Biochemist: The target is a TfoX N-terminal domain-containing protein from the Bacteroidota/Chlorobiota group.

Target sequence: MNALNKYNEAGESIEGAVSSNFFGKPCFKYNGKAFLSFFQEQMVFKLTNPEIHKEAMSLTGTKLFDPSGKNRPMKQWVQIPSEYSEKLIYFAEKAKEL

Starting nanobody, numbered sequentially along the chain: QVQLQESGGGLVQAGGSLRLSCAASGRTDSIKVMGWFRQAPGKEREFVAAIYWILGSTYDADSVKGRFAISRDNAKNTVYLQMNSLKPEDTAVYYCAANESSRRPLDIEQYKYWGQGTQVTVSS

The two are predicted to dock like this:
């Protein structure tokens, strides 16, 4: 599972991050708050800083996280394609900061 | 049980370039991060660069940023350090190191496996 391995490496690289599950969905938490999750072979980042959010959304194929599939996206959660391998730790660090 | 072997060191003129290689062998499936450190005469061993094995994300020390580039070839279990615009201050023994943890890639204490080192000498 190449994408899952990327998710695990990114989450495990974040000091103070704890691997967890919430209703069968994997996540990493910092200070009890989820900041990184894994959905449909892609990583999902909670990006509350507007400049970082805009940076992530500028990447081709990135979209707002819509777990229901009913066009009800979670506006602070950004789903980034796993092929952006070298950026994934950067966004995980930015997600953890808030 | 990981063995690391550096190669590519030598004598080079200031402003020149050199490429170091580090081949990993043994139980390499546990490696999460590979790094380069250096030790100049009379100084402590210091961080130079690191790379995440799966993600390929890199970190460079400020003193080498823009001049040195770490890269890896996962198929060959090898990391490289491309050193450009070399300065006499870069003279040191360069060590390859491997870390089984993804955390604190700049922290020398996290690195479990070490090569024997390769000398790089930059003449003025």
């Amino acid at each position: 599972m190449n994408a899952l391995n990327k998710y695990n490496e990114a989450g495990e690289s974040i000091e103070g991050a704890v691997s967890s599950n919430f209703f069968g969905k994997p996540c990493f938490k910092y200070n009890g708050k989820a900041f990184l999750s894994f959905f449909q072979e892609q990583m999902v980042f909670k990006l509350t800083n507007p400049e970082i959010h805009k940076e992530a959304m500028s990447l081709t194929g990135t979209k707002l996280f819509d777990p229901s599939g009913k066009n009800r996206p979670m506006k602070q959660w950004v789903q980034i394609p796993s092929e952006y391998s070298e950026k994934l730790i950067y966004f995980a660090e930015k997600a953890k900061e808030l | 049980q990981v063995q690391l072997q550096e190669s590519g060191g030598g004598l080079v003129q200031a402003g020149g370039s050199l490429r170091l290689s580090c081949a990993a062998s043994g139980r390499t499936d546990s490696i999460k991060v590979m790094g380069w450190f250096r030790q100049a005469p009379g100084k402590e061993r210091e961080f130079v660069a690191a790379i995440y094995w799966i993600l390929g994300s890199t970190y460079d020390a400020d003193s080498v940023k823009g001049r040195f580039a770490i890269s890896r070839d996962n198929a060959k279990n090898t990391v490289y350090l491309q050193m450009n615009s070399l300065k006499p201050e870069d003279t040191a023994v360069y060590y390859c190191a491997a870390n089984e943890s993804s955390r604190r890639p700049l922290d020398i204490e996290q690195y479990k496996y070490w090569g024997q080192g390769t000398q790089v000498t930059v003449s003025s």

Structural biologist: All the structures and binding outcomes here are computed predictions, not measurements.

Biochemist: What does Y52R do in the nanobody's CDR2?

Structural biologist: It is predicted to be strongly deleterious. Y52 rests against the target's helical residues E9, S13 and I89, and with arginine the complex cannot be placed reliably. Arginine could in principle pair with E9, but a flexible, charged chain probably makes a poor substitute for a ring beside I89.

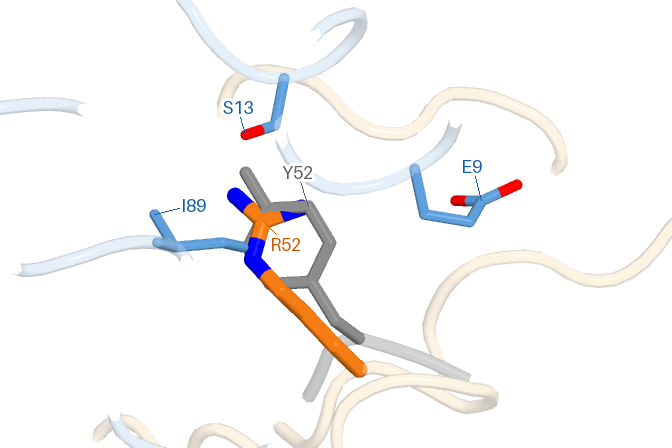
Y52R with target E9, S13 and I89, showing the old side chain in gray, the new one in orange and the target's residues in blue. In every panel, a dashed line is a polar contact in that particular model; some don't hold up in repeat predictions, and the text doesn't count them.

Biochemist: And N99S with R104Y, in CDR3?

Structural biologist: That mutant ranks lower than the starting design, and its binding geometry is uncertain. N99 has no stable contact, whereas R104 forms a salt bridge with E15 in a target loop. Tyrosine cannot supply that charge, which may explain the drop.

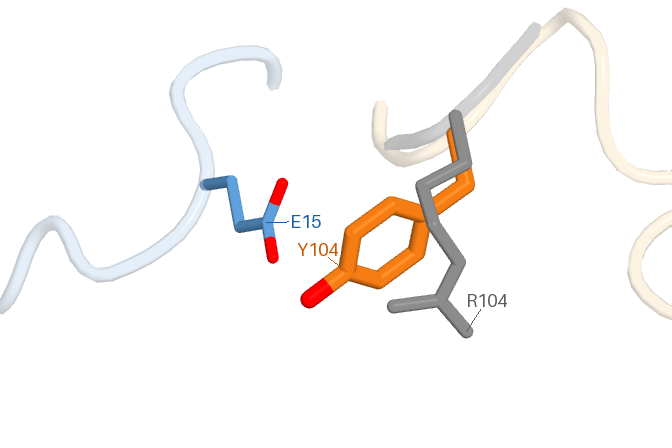
R104Y beside target E15.

Biochemist: How about I54V and L55F in CDR2?

Structural biologist: This is a far poorer predicted binder, with no dependable placement. I54 normally touches the target's N5, K6 and E9, while L55 nestles among K6, E9, A10, S85, L88 and I89. Both make backbone hydrogen bonds to E9. Phenylalanine may be too bulky for that niche, though the two swaps are not separated here.

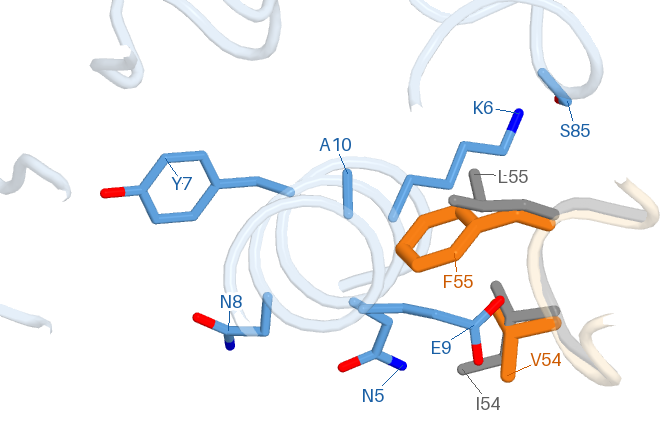
I54V and L55F overlaid on the earlier pose, near target N5, K6, E9, A10 and S85.

Biochemist: What about two acids, Y52E and S57D?

Structural biologist: The mutant ranks far lower and has no clear binding mode. Besides removing the ring, it replaces the serine that hydrogen bonds to the target's E86 backbone. Negative charges near E9 and E86 plausibly meet repulsion.

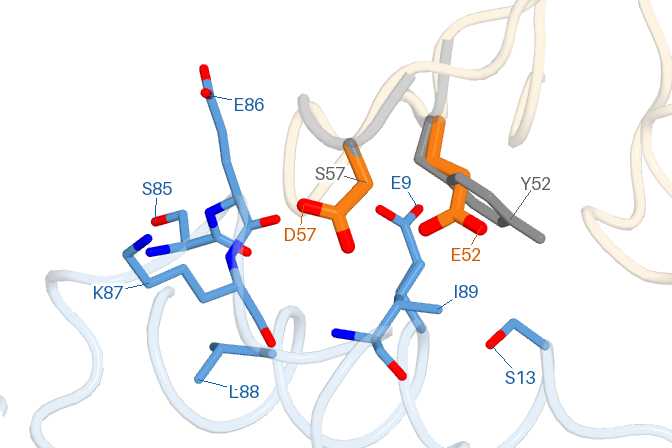
Y52E and S57D overlaid on the earlier pose, near target E9, S13, E86 and I89.

Biochemist: And Y52D alone?

Structural biologist: It is predicted to be severely deleterious, again leaving the geometry unresolved. Aspartate is short and cannot cover the target's I89 as tyrosine does. Since either charge fares badly here, losing the ring's packing is a likely common cause.

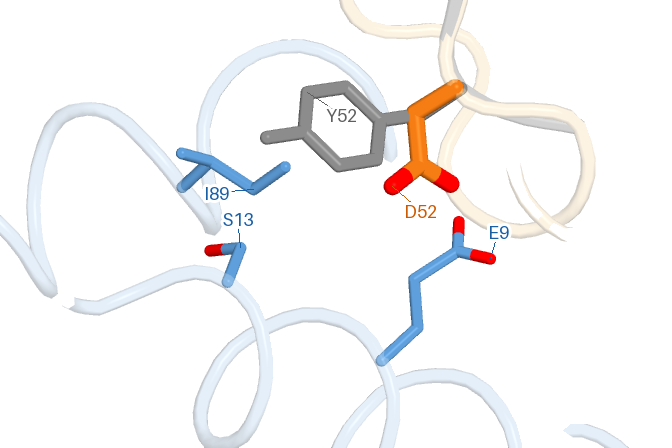
Y52D overlaid on the earlier pose, with target E9, S13 and I89.

Biochemist: What happens with I54Y and L55F?

Structural biologist: They give a much poorer predicted binder that finds no reliable position. Two aromatic rings replace aliphatic side chains lying close against the target's K6 and E9, so crowding is a reasonable guess.

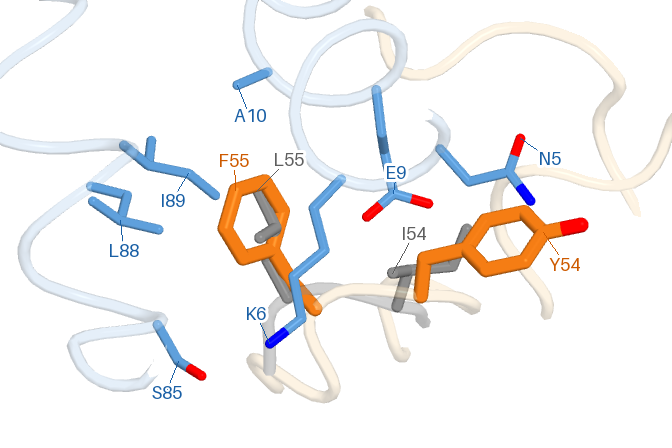
I54Y and L55F with target N5, K6, E9, L88 and I89.

Biochemist: How do L55I and S57T fare?

Structural biologist: They rank far lower, and the complex is poorly defined. Both introduce a branch next to the backbone, which could disturb L55's fit against the target's L88 and I89, or S57's bond to E86. Even chemically similar residues can differ too much in shape.

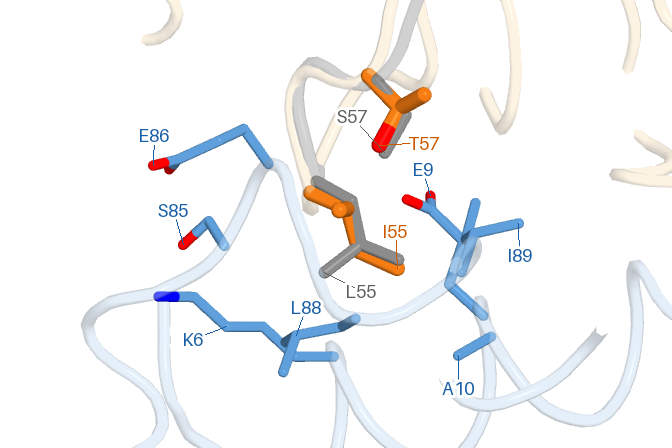
L55I and S57T with target A10, E86, L88 and I89.

Biochemist: What about Y52W with L55N?

Structural biologist: The pair is predicted to be highly deleterious, with no trustworthy placement. Asparagine puts a polar amide where leucine meets the target's nonpolar A10, L88 and I89. That could suffice, so we cannot tell whether tryptophan is acceptable at 52.

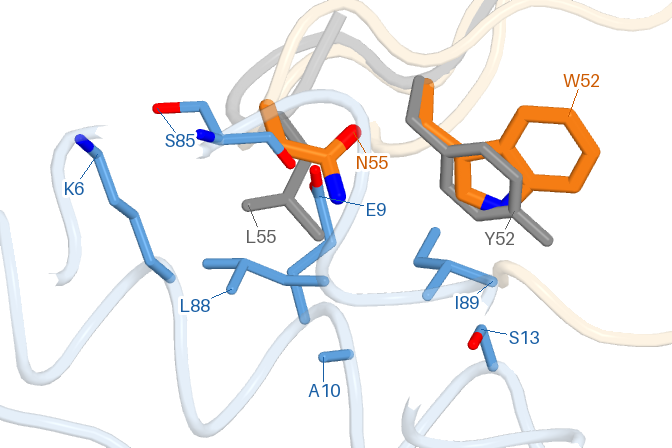
Y52W and L55N overlaid on the earlier pose, with target E9, A10, S13, L88 and I89.

Biochemist: And Y52P with I54T?

Structural biologist: This mutant ranks far below the start, without a convincing binding mode. Proline removes the aromatic ring and constrains the backbone, while threonine offers less nonpolar surface to the target's N5, K6 and E9. Either could contribute.

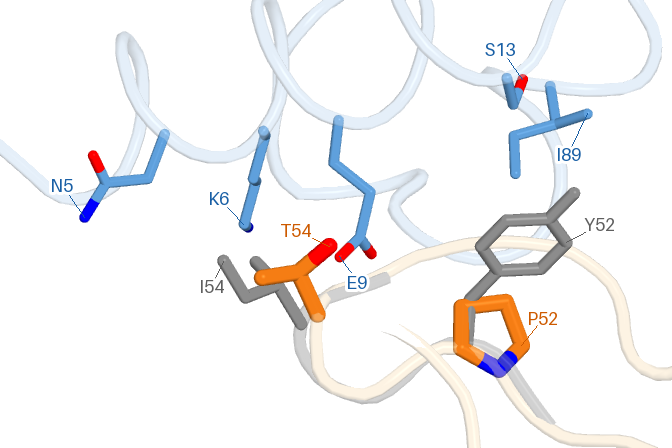
Y52P and I54T overlaid on the earlier pose, with target N5, K6, E9, S13 and I89.

Biochemist: What if Y52R comes with N99Q?

Structural biologist: It is a far poorer predicted binder, and its position is uncertain. N99 has no lasting contact to lose, and Y52R alone already does comparable damage, so this says little about glutamine.

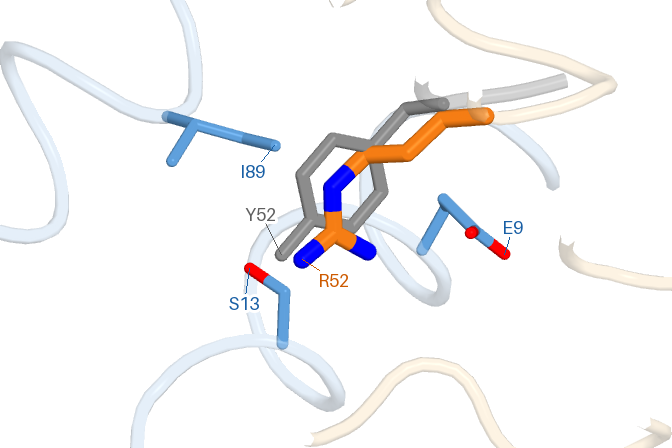
Y52R with target E9, S13 and I89.

Biochemist: What do S57H and Y59H do in CDR2?

Structural biologist: They are predicted to be neutral. H57 keeps the hydrogen bond to the target's E86 backbone and also leans on I89, while H59 loses tyrosine's glancing contact with I89. Position 57 seems to have room for a ring, but the starting design remains the best design so far.

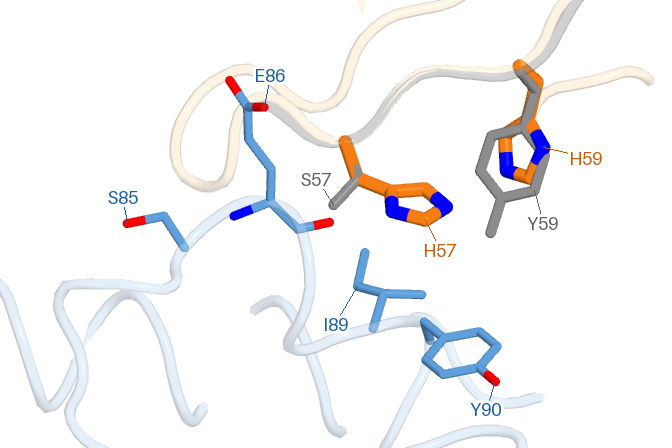
S57H and Y59H with target E86, I89 and Y90.

Biochemist: And I54V with S57L?

Structural biologist: The mutant ranks about level and is not kept. V54 preserves isoleucine's contacts and adds the target's M1, while L57 trades the E86 hydrogen bond for packing against that residue. Elsewhere, the nanobody's K32 pairs with E12, its N74 meets M1, and its S102 exchanges packing against E12 for a hydrogen bond to E9's backbone. Valine being tolerated here points to L55F as the trouble in the earlier I54V mutant.

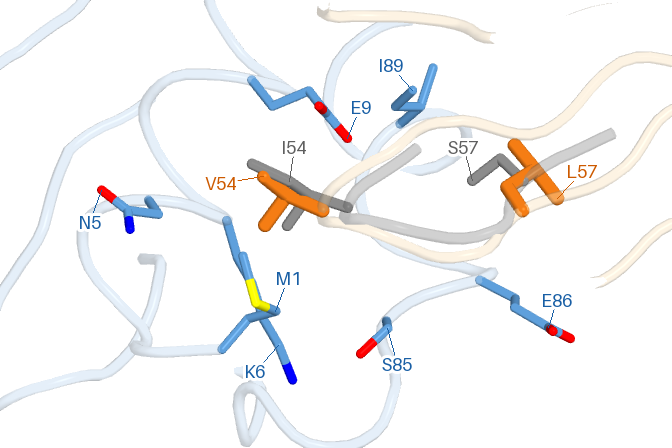
I54V and S57L with target M1, N5, K6, E9 and E86.

Biochemist: How about V33I in CDR1 with S102A in CDR3?

Structural biologist: That is a better predicted binder, and it becomes the best design so far. Residue 33 has no consistent target contact before or after. A102 touches the target's E12 and S13 just as serine does, so the hydroxyl looks dispensable. The nanobody's K32 gains a salt bridge with E12, which may help, though neither swap can be credited alone.

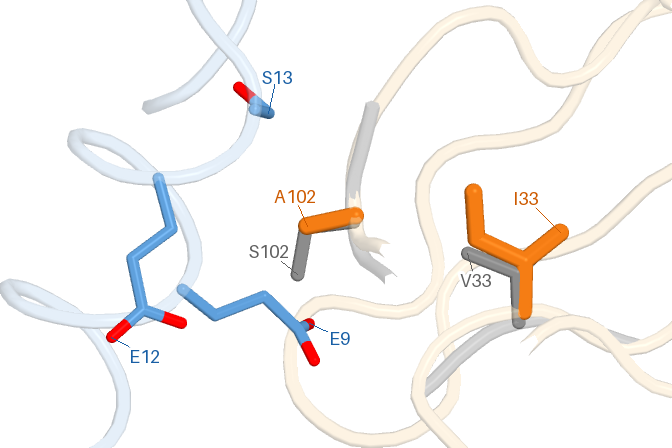
V33I and S102A with target E9, E12 and S13.

Biochemist: On that background, what about Y52R with G56P?

Structural biologist: It ranks far lower, and the complex cannot be positioned with confidence. G56 only grazes the target's E86, but proline could distort the CDR2 turn. Losing Y52's contacts with E9, S13 and I89 is probably enough regardless.

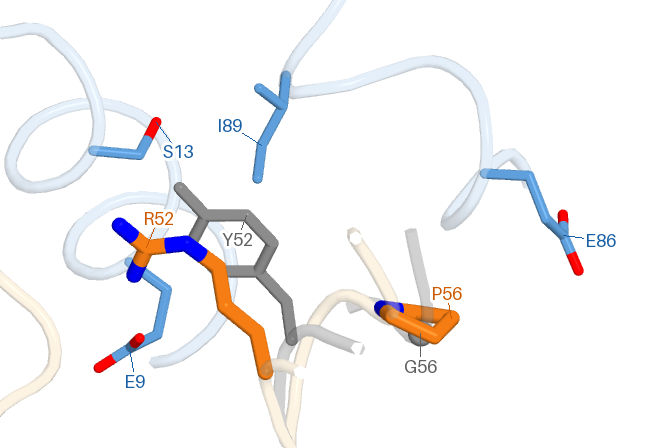
Y52R and G56P with target E9, S13, E86 and I89.

Biochemist: And A102P with R103W in CDR3?

Structural biologist: Together they are predicted to be beneficial, and both are carried forward. P102 still touches the target's E12 but leaves S13. W103 retains arginine's hydrogen bond to the E12 backbone and its packing against S13 and E15, while losing the bond to A17's backbone. Proline may stiffen the loop and the indole may cover this surface better, but the contacts alone do not explain the gain.

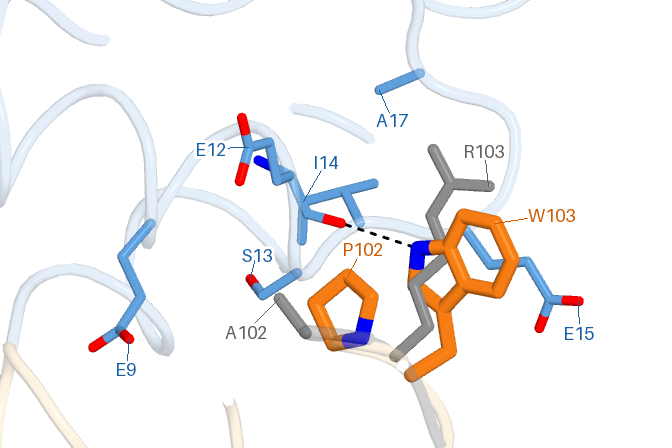
A102P and R103W with target E12, S13, E15 and A17.

Biochemist: What comes of Y59F with P102L?

Structural biologist: The result is a much poorer predicted binder than the best design so far. F59 loses tyrosine's faint contacts with the target's I89 and E93, while L102 reaches E9 and S13 as well as E12. Touching more is not necessarily better: leucine may crowd this polar patch or free the loop, and the missing hydroxyl at 59 could matter too.

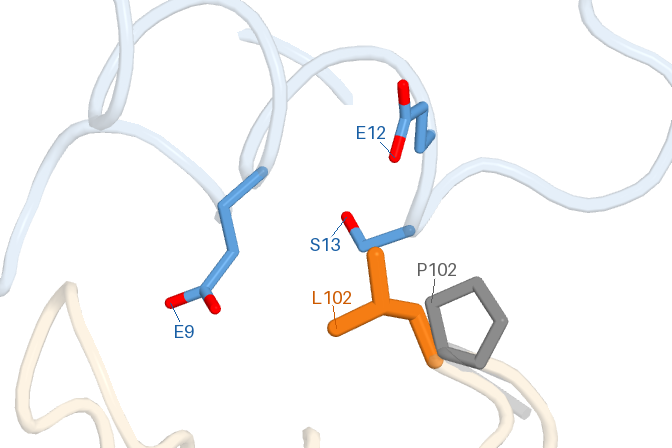
P102L with target E9, E12 and S13.

Biochemist: How about I54Y with R104F?

Structural biologist: They are predicted to be strongly deleterious, leaving no reliable geometry. Phenylalanine cannot form the salt bridge with the target's E15, and tyrosine may be too large where I54 meets M1, N5, K6 and E9. The blame cannot be divided.

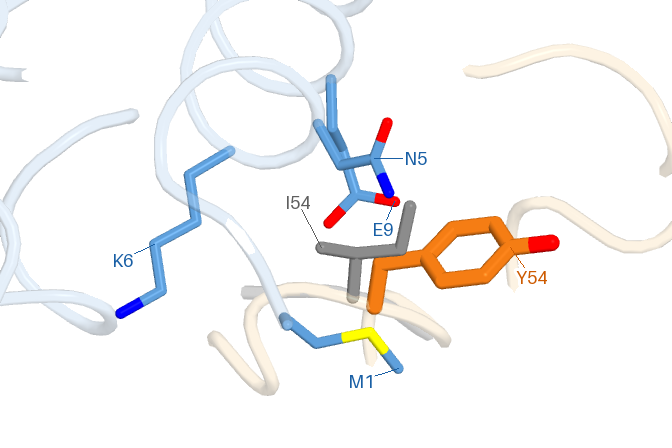
I54Y overlaid on the earlier pose, with target M1, N5, K6 and E9.

Biochemist: And N99S by itself?

Structural biologist: It ranks higher and joins the best design so far. Neither asparagine nor serine holds a contact with the target, so the effect is presumably indirect, perhaps through the shape of CDR3. It also suggests that R104Y caused the drop when the two were paired, although the background differs.

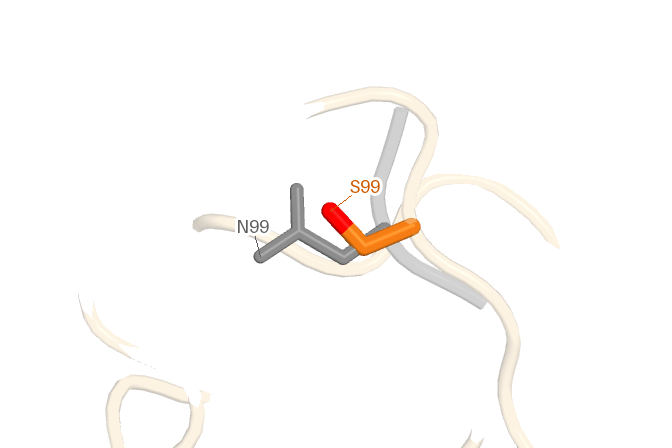
N99S, with no target residue close enough to be drawn.

Biochemist: What do S57R and Y59V do?

Structural biologist: The mutant ranks far lower. R57 gives up the hydrogen bond to the target's E86, lying instead against I89 and Y90 and forming a salt bridge with E93. V59 loses the light contacts with I89 and E93, and the nanobody's L55 gains a backbone hydrogen bond to E86. The contacts do not readily explain the fall, especially as the earlier S57L mutant loses the same bond without penalty.

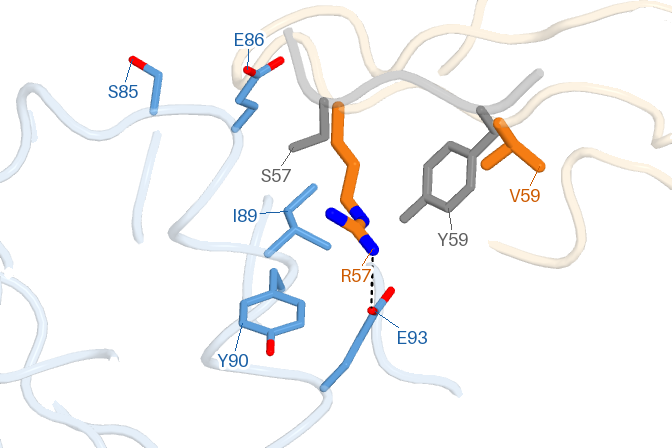
S57R and Y59V with target E86, I89, Y90 and E93.

Biochemist: Which design is best overall?

Structural biologist: The one carrying V33I, N99S, S102P and R103W. It is a far better predicted binder than the start, although confidence in its interface is only moderate.

Final sequence: QVQLQESGGGLVQAGGSLRLSCAASGRTDSIKIMGWFRQAPGKEREFVAAIYWILGSTYDADSVKGRFAISRDNAKNTVYLQMNSLKPEDTAVYYCAASESPWRPLDIEQYKYWGQGTQVTVSS

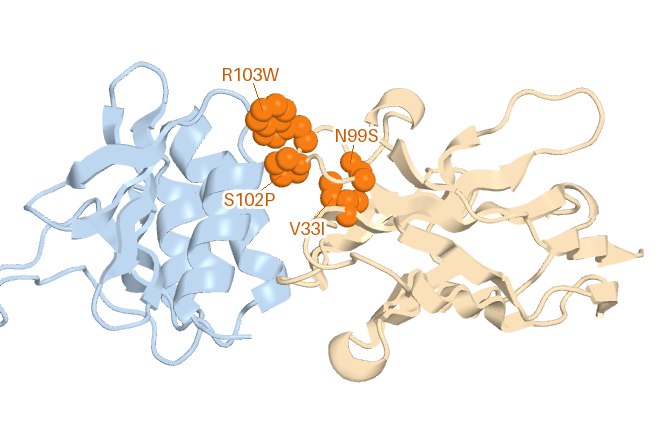
The final complex, with the target in pale blue, the nanobody in pale orange and the side chains that differ from the start as orange spheres.

Biochemist: So what does this target want from a binder?

Structural biologist: The predictions favor an intact CDR2 core against the target's helices. That means tyrosine at 52 over E9, S13 and I89, isoleucine or valine at 54, and leucine at 55 beside A10, L88 and I89, with the backbones of 54 and 55 bonding to E9. Position 57 is more forgiving, accepting serine and, in paired swaps, histidine or leucine.

Around that core, they favor positive charges at 32 and 104, facing the target's E12 and E15, and framework N74 lies against M1. CDR3 does best with compact proline at 102 alongside tryptophan at 103, and with serine at 99, away from the interface.

The clearest thing to avoid is a charged residue at 52. Paired swaps also argue against replacing L55, putting aromatic rings at 54 or 104, and combining L102 with F59 or R57 with V59, even where they add contacts.